Q: The target is a bacterial YdhR family protein: MSNTILQINFKFDMSKEEYLEMTRSAAEPIAQFRGCLWKIWLLNEAEQEAGGIYLFENARAVQEYLDSPIVGRMASHPRLSRFSLKTFASIDELTEITRGPVQDIHPAVV

The starting nanobody, numbered sequentially, is: QVQLVETGGGLVQPGGSLRLSCTASGFIDSDDLLTWYRQAPGKQRELVAVISSSGSNANYTDSVRGRFTISRDNTKNMVYLQMNSLKPEDTAVYYCNVLSGDSWGQGTQVTVSS

A: All structures and binding changes here come from a computational model of the interface, not from measurement.

Q: The first mutant makes the nanobody edits Ser30→Ile in CDR1 and Ser54→Asn in CDR2. Ser30 grazes target Gln63, and Ser54 hydrogen-bonds to target Asp67. What happens?

A: Predicted affinity falls, so the start remains the working design. No reliable pose emerges, leaving no contacts to explain the loss.

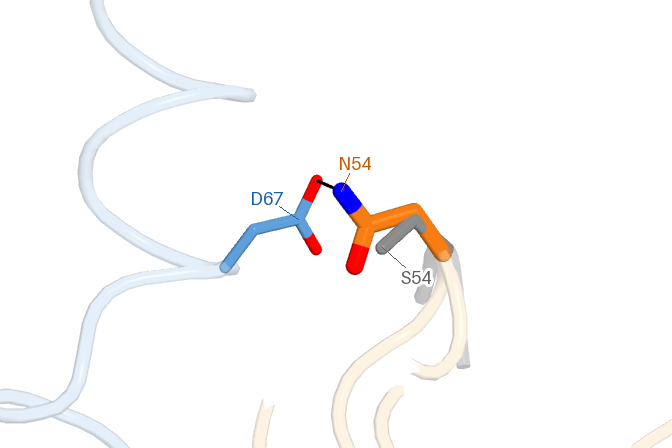
Ser54→Asn beside target Asp67, with the old side chain gray, the new one orange and the target blue. Only one of the repeated predictions is pictured each time, with dashes for its possible hydrogen bonds; only those that persist from model to model count as bonds in the text.

Q: What about Asn57→Phe and Asn59→Leu, where CDR2 rests on target Pro69 and Gly72, respectively?

A: This is a far poorer predicted binder, with an uncertain pose. These positions may prefer compact, polar side chains against the target's helix.

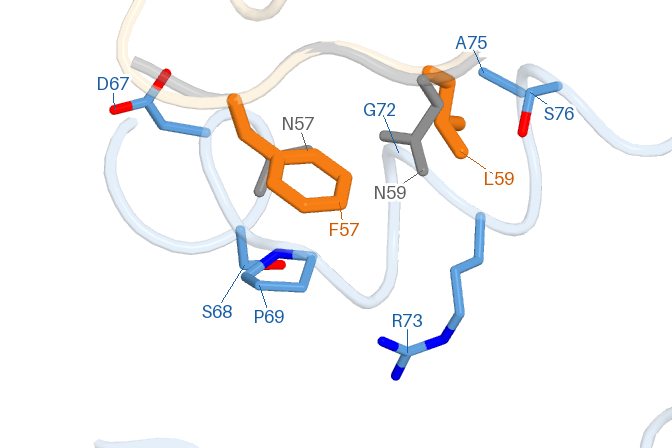
Asn57→Phe and Asn59→Leu overlaid on the earlier pose, near target Pro69 and Gly72.

Q: Next come Ser53→Tyr, Ser56→Lys and Leu99→Lys. Both serines brush target Asp67, while Leu99 in CDR3 packs against target Ala75, Phe83 and Leu85.

A: Predicted affinity drops, and the model cannot place the mutant confidently. A charge on that hydrophobic patch is a plausible cost, though the edits are not separated.

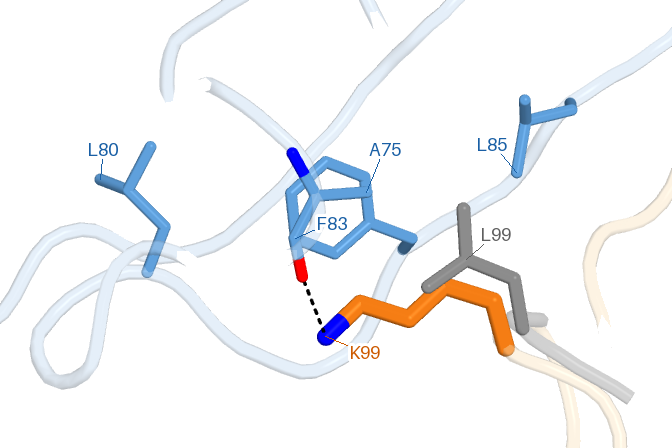
Leu99→Lys near target Ala75, Leu80, Phe83 and Leu85.

Q: And Asp31→Met, Leu33→Ile and Leu99→Ser? In CDR1, Asp31 touches target Leu66 and Leu33 touches target Val71; Leu99 covers the hydrophobic patch.

A: Predicted affinity falls sharply, with no dependable pose. Serine probably leaves the patch uncovered, and the CDR1 edits may add to the loss.

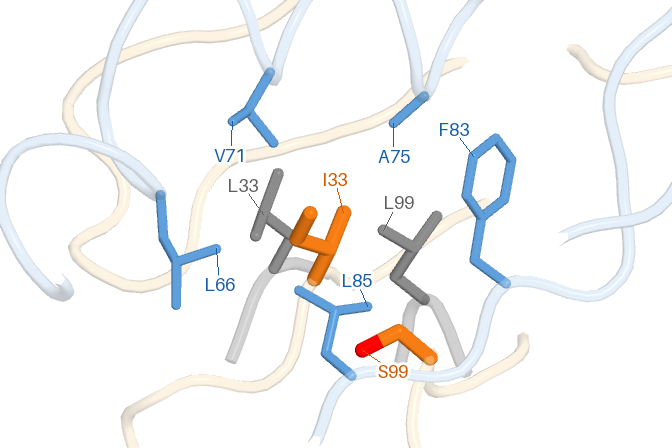
Leu33→Ile and Leu99→Ser with target Val71, Ala75, Phe83 and Leu85.

Q: How do Ser30→Ile, Asp31→Thr and Asn57→Asp fare? The old residues meet target Gln63 (lightly), Leu66 and Pro69, in that order.

A: The mutant is a better predicted binder and becomes the working design. Ile30 packs on target Val62 and Gln63, Thr31 on Leu66 and Leu85, and Asp57 still on Pro69. Nanobody Asn59 gains a hydrogen bond to the target's Gly72 backbone, while Leu33 loses target Val71 and Leu99 loses target Leu85. A less polar CDR1 probably suits this surface, but no edit can take sole credit.

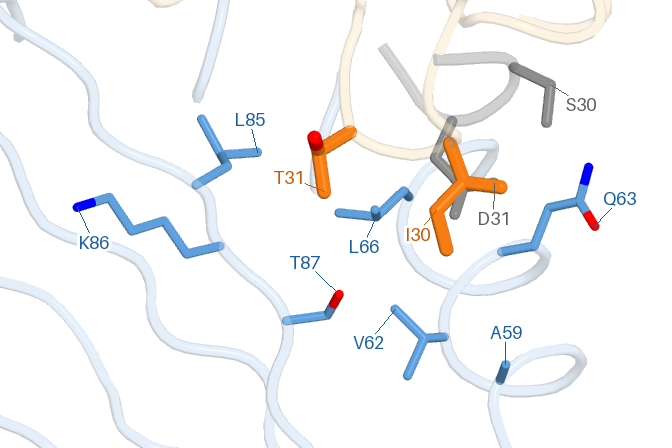
Asp31→Thr and Ser30→Ile against target Val62, Gln63, Leu66 and Leu85.

Q: From there, what of Ile30→Met, Ser54→Arg and Leu99→Tyr? Ile30 lies on target Val62 and Gln63, Ser54 bonds to Asp67, and Leu99 contacts Ala75 and Phe83.

A: The result is a much poorer predicted binder, without a trustworthy pose. Arginine could pair with aspartate in principle, but it and tyrosine may be too bulky here.

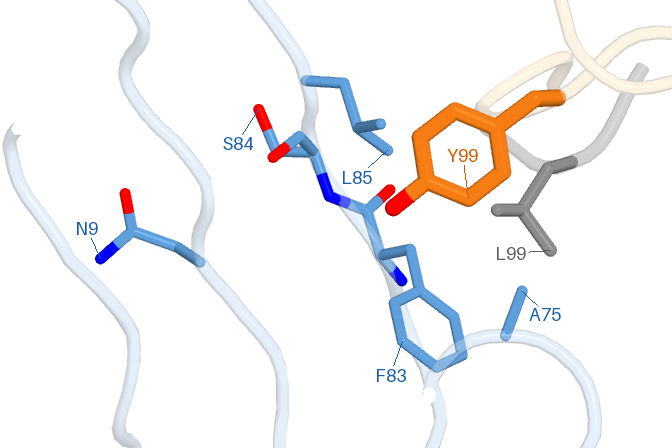
Leu99→Tyr overlaid on the earlier pose, near target Ala75, Phe83 and Leu85.

Q: Consider Val50→Leu, Asn59→Leu and Ser100→Glu. Val50 sits on target Ala75 and Ser76, Asn59 bonds to Gly72 and touches Ser76, and Ser100 skims the strand around Ser84.

A: Predicted affinity falls steeply, and the pose is unresolved. Leucine's side chain cannot make the hydrogen bond Asn59 offers, and the other replacements may crowd the target.

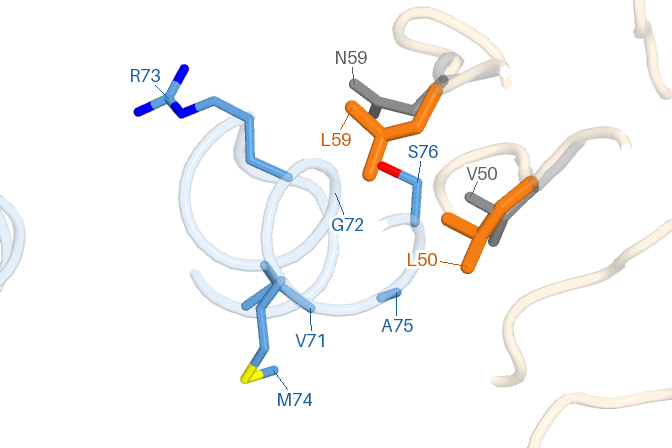
Asn59→Leu and Val50→Leu overlaid on the earlier pose, near target Gly72, Ala75 and Ser76.

Q: What about Leu34→Met and Ser53→Tyr? Leu34 in CDR1 has no steady target contact, and Ser53 only grazes target Asp67.

A: Predicted affinity rises, and both edits join the working design. Met34 also lacks steady contact, while Tyr53 hydrogen-bonds to target Asp67 through its own backbone. The benefit may therefore come from loop positioning, with either edit contributing.

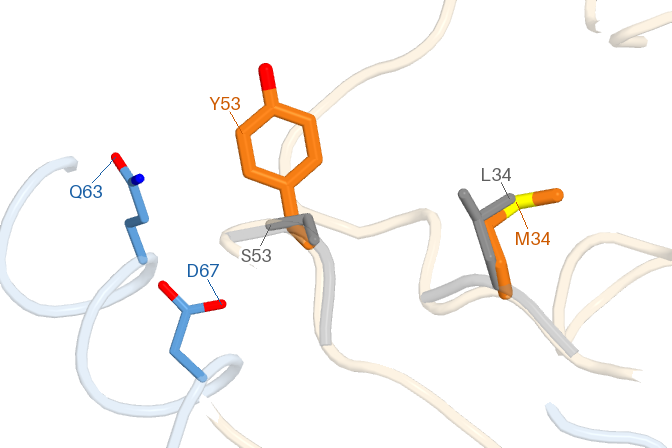
Ser53→Tyr and Leu34→Met, with target Gln63 and Asp67.

Q: Now Thr31→Val, Ser52→Ala and Tyr53→Gly. Thr31 touches target Leu66 and Leu85, Ser52 rests on Asp67, and Tyr53 makes that backbone bond.

A: This one is a poorer predicted binder. Ala52 and Gly53 keep the Asp67 contacts, but Val31 retains only target Leu66. Nanobody Ile30 loses target Val62 and Leu66, although Leu33 regains Val71. Looser CDR1 packing, or the flexibility glycine brings, could be responsible.

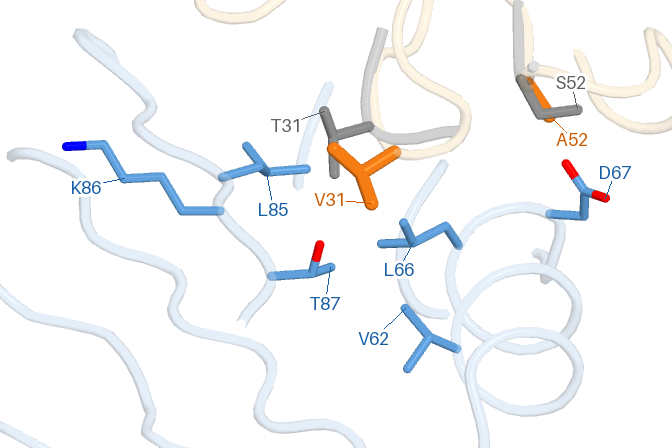
Thr31→Val and Ser52→Ala beside target Leu66, Asp67 and Leu85.

Q: And Ile30→Leu, Thr31→Pro and Leu99→Asn? Ile30 contacts target Val62, Gln63 and Leu66; Thr31, Leu66 and Leu85; Leu99, Ala75 and Phe83.

A: Predicted affinity is far lower, and no convincing pose forms. Proline may distort CDR1, and polar asparagine seems ill suited to the hydrophobic patch.

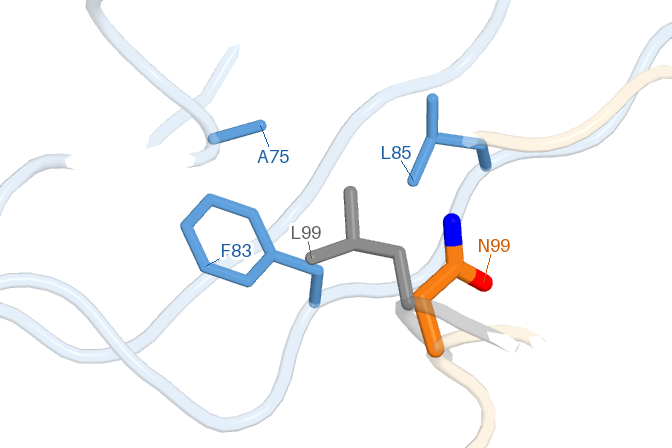
Leu99→Asn overlaid on the earlier pose, near target Ala75, Phe83 and Leu85.

Q: What follows from Ile28→Leu, Ser54→Asn and Ser56→Arg? Ile28 in CDR1 makes no lasting target contact, Ser54 bonds to target Asp67, and Ser56 now bonds to that residue's backbone.

A: They give a better predicted binder, the new working design. Asn54 keeps the hydrogen bonding and also packs on target Asp67, while nanobody Leu33 returns to target Val71. Neither Leu28 nor Arg56 touches the target steadily. Asparagine's fuller contact may help, but both Asn54 and Ile30 were in the poorer first mutant, so context appears to matter.

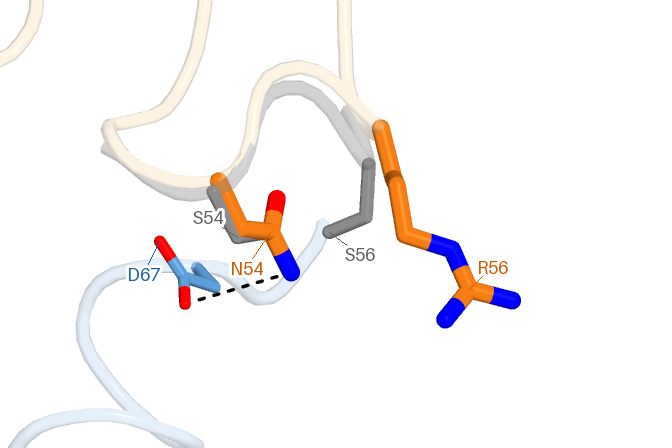
Ser54→Asn and Ser56→Arg near target Asp67.

Q: Take Thr31→Ser, Tyr53→His and Leu99→Tyr. Thr31 meets target Leu66 and Leu85, Tyr53 bonds to Asp67, and Leu99 again spans Ala75, Phe83 and Leu85.

A: Predicted affinity drops heavily, leaving the pose in doubt. Serine lacks threonine's methyl group for packing, and tyrosine may not fit the space leucine fills.

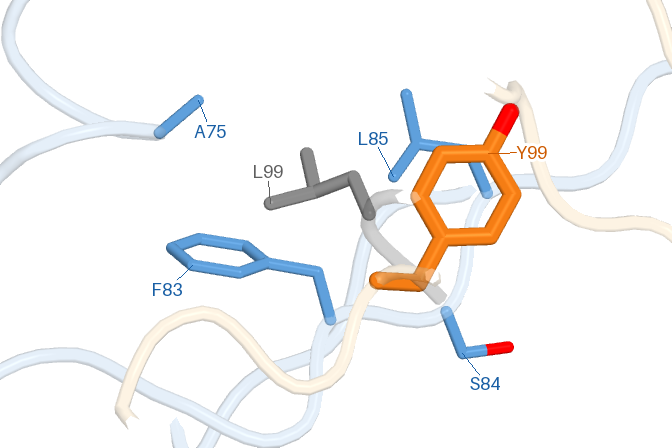
Leu99→Tyr with target Ala75, Phe83, Ser84 and Leu85.

Q: How about Leu33→Arg, Ser52→Arg and Asn59→Pro? The old residues contact target Val71, Asp67, and Gly72 with Ser76, respectively.

A: The mutant is a far poorer predicted binder that the model cannot reliably place. Long, charged arginines probably crowd the interface, and proline cannot donate the hydrogen bond to target Gly72.

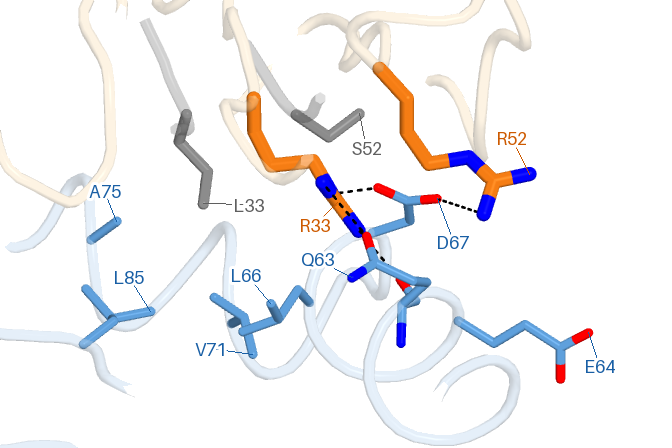
Leu33→Arg and Ser52→Arg near target Leu66, Asp67 and Val71.

Q: Then Ile30→Glu, Thr31→Asp and Asn54→Thr? Ile30 lies on target Gln63 and Leu66, Thr31 on Leu66 and Leu85, and Asn54 bonds to Asp67.

A: There is a large fall in predicted affinity, with no clear pose. Neighbouring acids likely sit badly against the target's leucines, and threonine may not reproduce asparagine's fit.

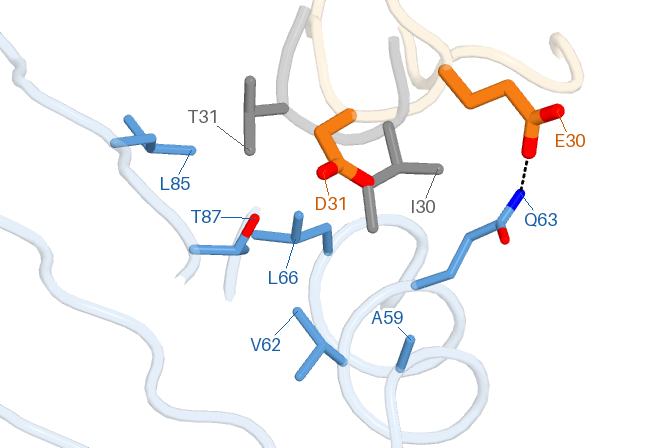
Thr31→Asp and Ile30→Glu near target Gln63, Leu66 and Leu85.

Q: What of Asn54→Asp, Leu99→Ala and Ser100→Gly? Asn54 engages target Asp67, Leu99 fills the hydrophobic patch, and Ser100 hydrogen-bonds to the target's Phe83 backbone.

A: Predicted affinity falls a long way, and the pose is unsettled. Asp54 could repel target Asp67, while alanine and glycine leave CDR3 little to grip with.

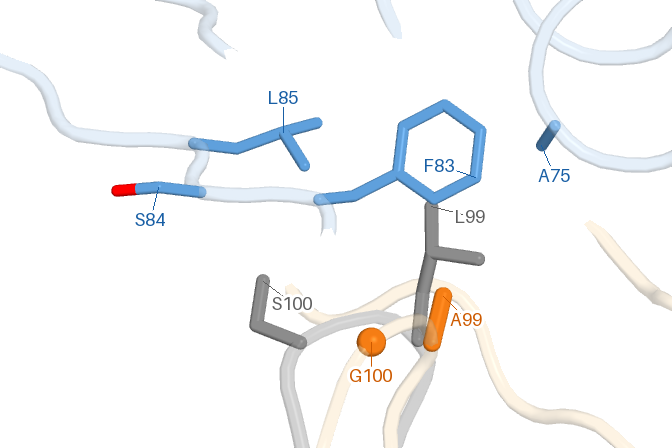
Leu99→Ala and Ser100→Gly overlaid on the earlier pose, near target Ala75, Phe83, Ser84 and Leu85.

Q: And Asn54→Pro, Asn59→Ile and Leu99→Arg? The asparagines bond to target Asp67 and Gly72, and Leu99 rests on Ala75, Phe83 and Leu85.

A: This is a much poorer predicted binder, again lacking a reliable pose. The edits probably remove hydrogen bonding and put a charge on the hydrophobic patch.

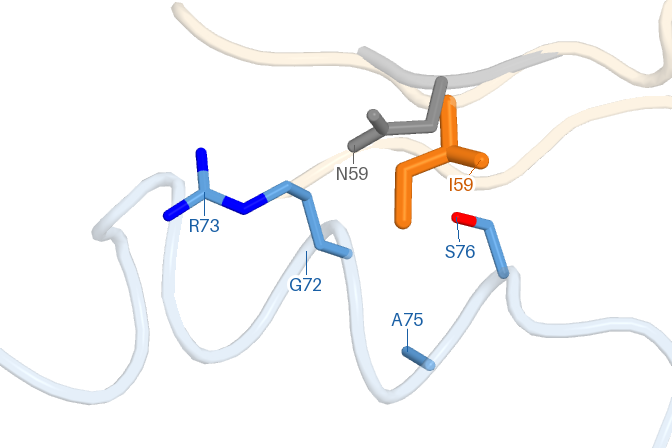
Asn59→Ile overlaid on the earlier pose, near target Gly72, Arg73, Ala75 and Ser76.

Q: Which design comes out best?

A: The working design carrying Ile28→Leu, Ser30→Ile, Asp31→Thr, Leu34→Met, Ser53→Tyr, Ser54→Asn, Ser56→Arg and Asn57→Asp. It is a far better predicted binder than the start, with a confidently modelled interface.

Its sequence is: QVQLVETGGGLVQPGGSLRLSCTASGFLDITDLMTWYRQAPGKQRELVAVISYNGRDANYTDSVRGRFTISRDNTKNMVYLQMNSLKPEDTAVYYCNVLSGDSWGQGTQVTVSS

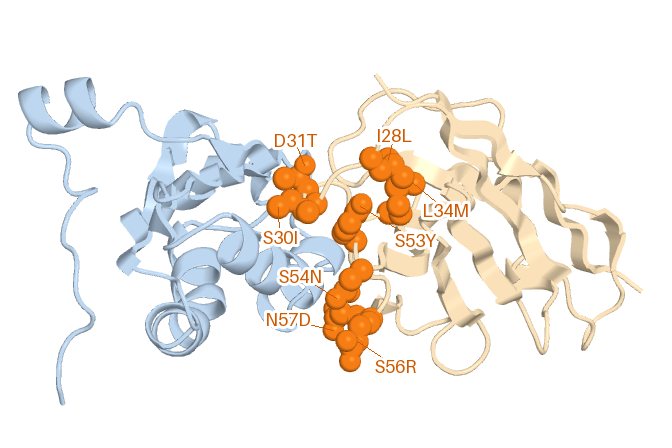
The final complex, with the target pale blue, the nanobody pale orange and the changed side chains as orange spheres.

Q: What does this target want from a binder?

A: The predictions favor hydrophobic packing paired with hydrogen bonding from compact polar residues. Nanobody Ile30 and Thr31 cover target Gln63, Leu66 and Leu85, Leu33 meets Val71, and Val50 and framework Leu47 rest around Ser76. Leu99 fills the target's Ala75, Phe83 and Leu85 patch, and every mutant replacing it is a poorer predicted binder.

Around target Asp67, the favored arrangement is a small Ser52, the backbone of Tyr53 and a neutral hydrogen-bond donor, Asn54. Nanobody Asp57 rests on target Pro69, while Asn59 and Ser100 bond to the backbone of target Gly72 and Phe83.

The predictions disfavor charges on the hydrophobic surfaces, arginine at nanobody positions 52 and 54, an acid at 54, nonpolar side chains at 59, and prolines at the contact positions tried. Because every mutant combines edits, each single-position preference remains an inference.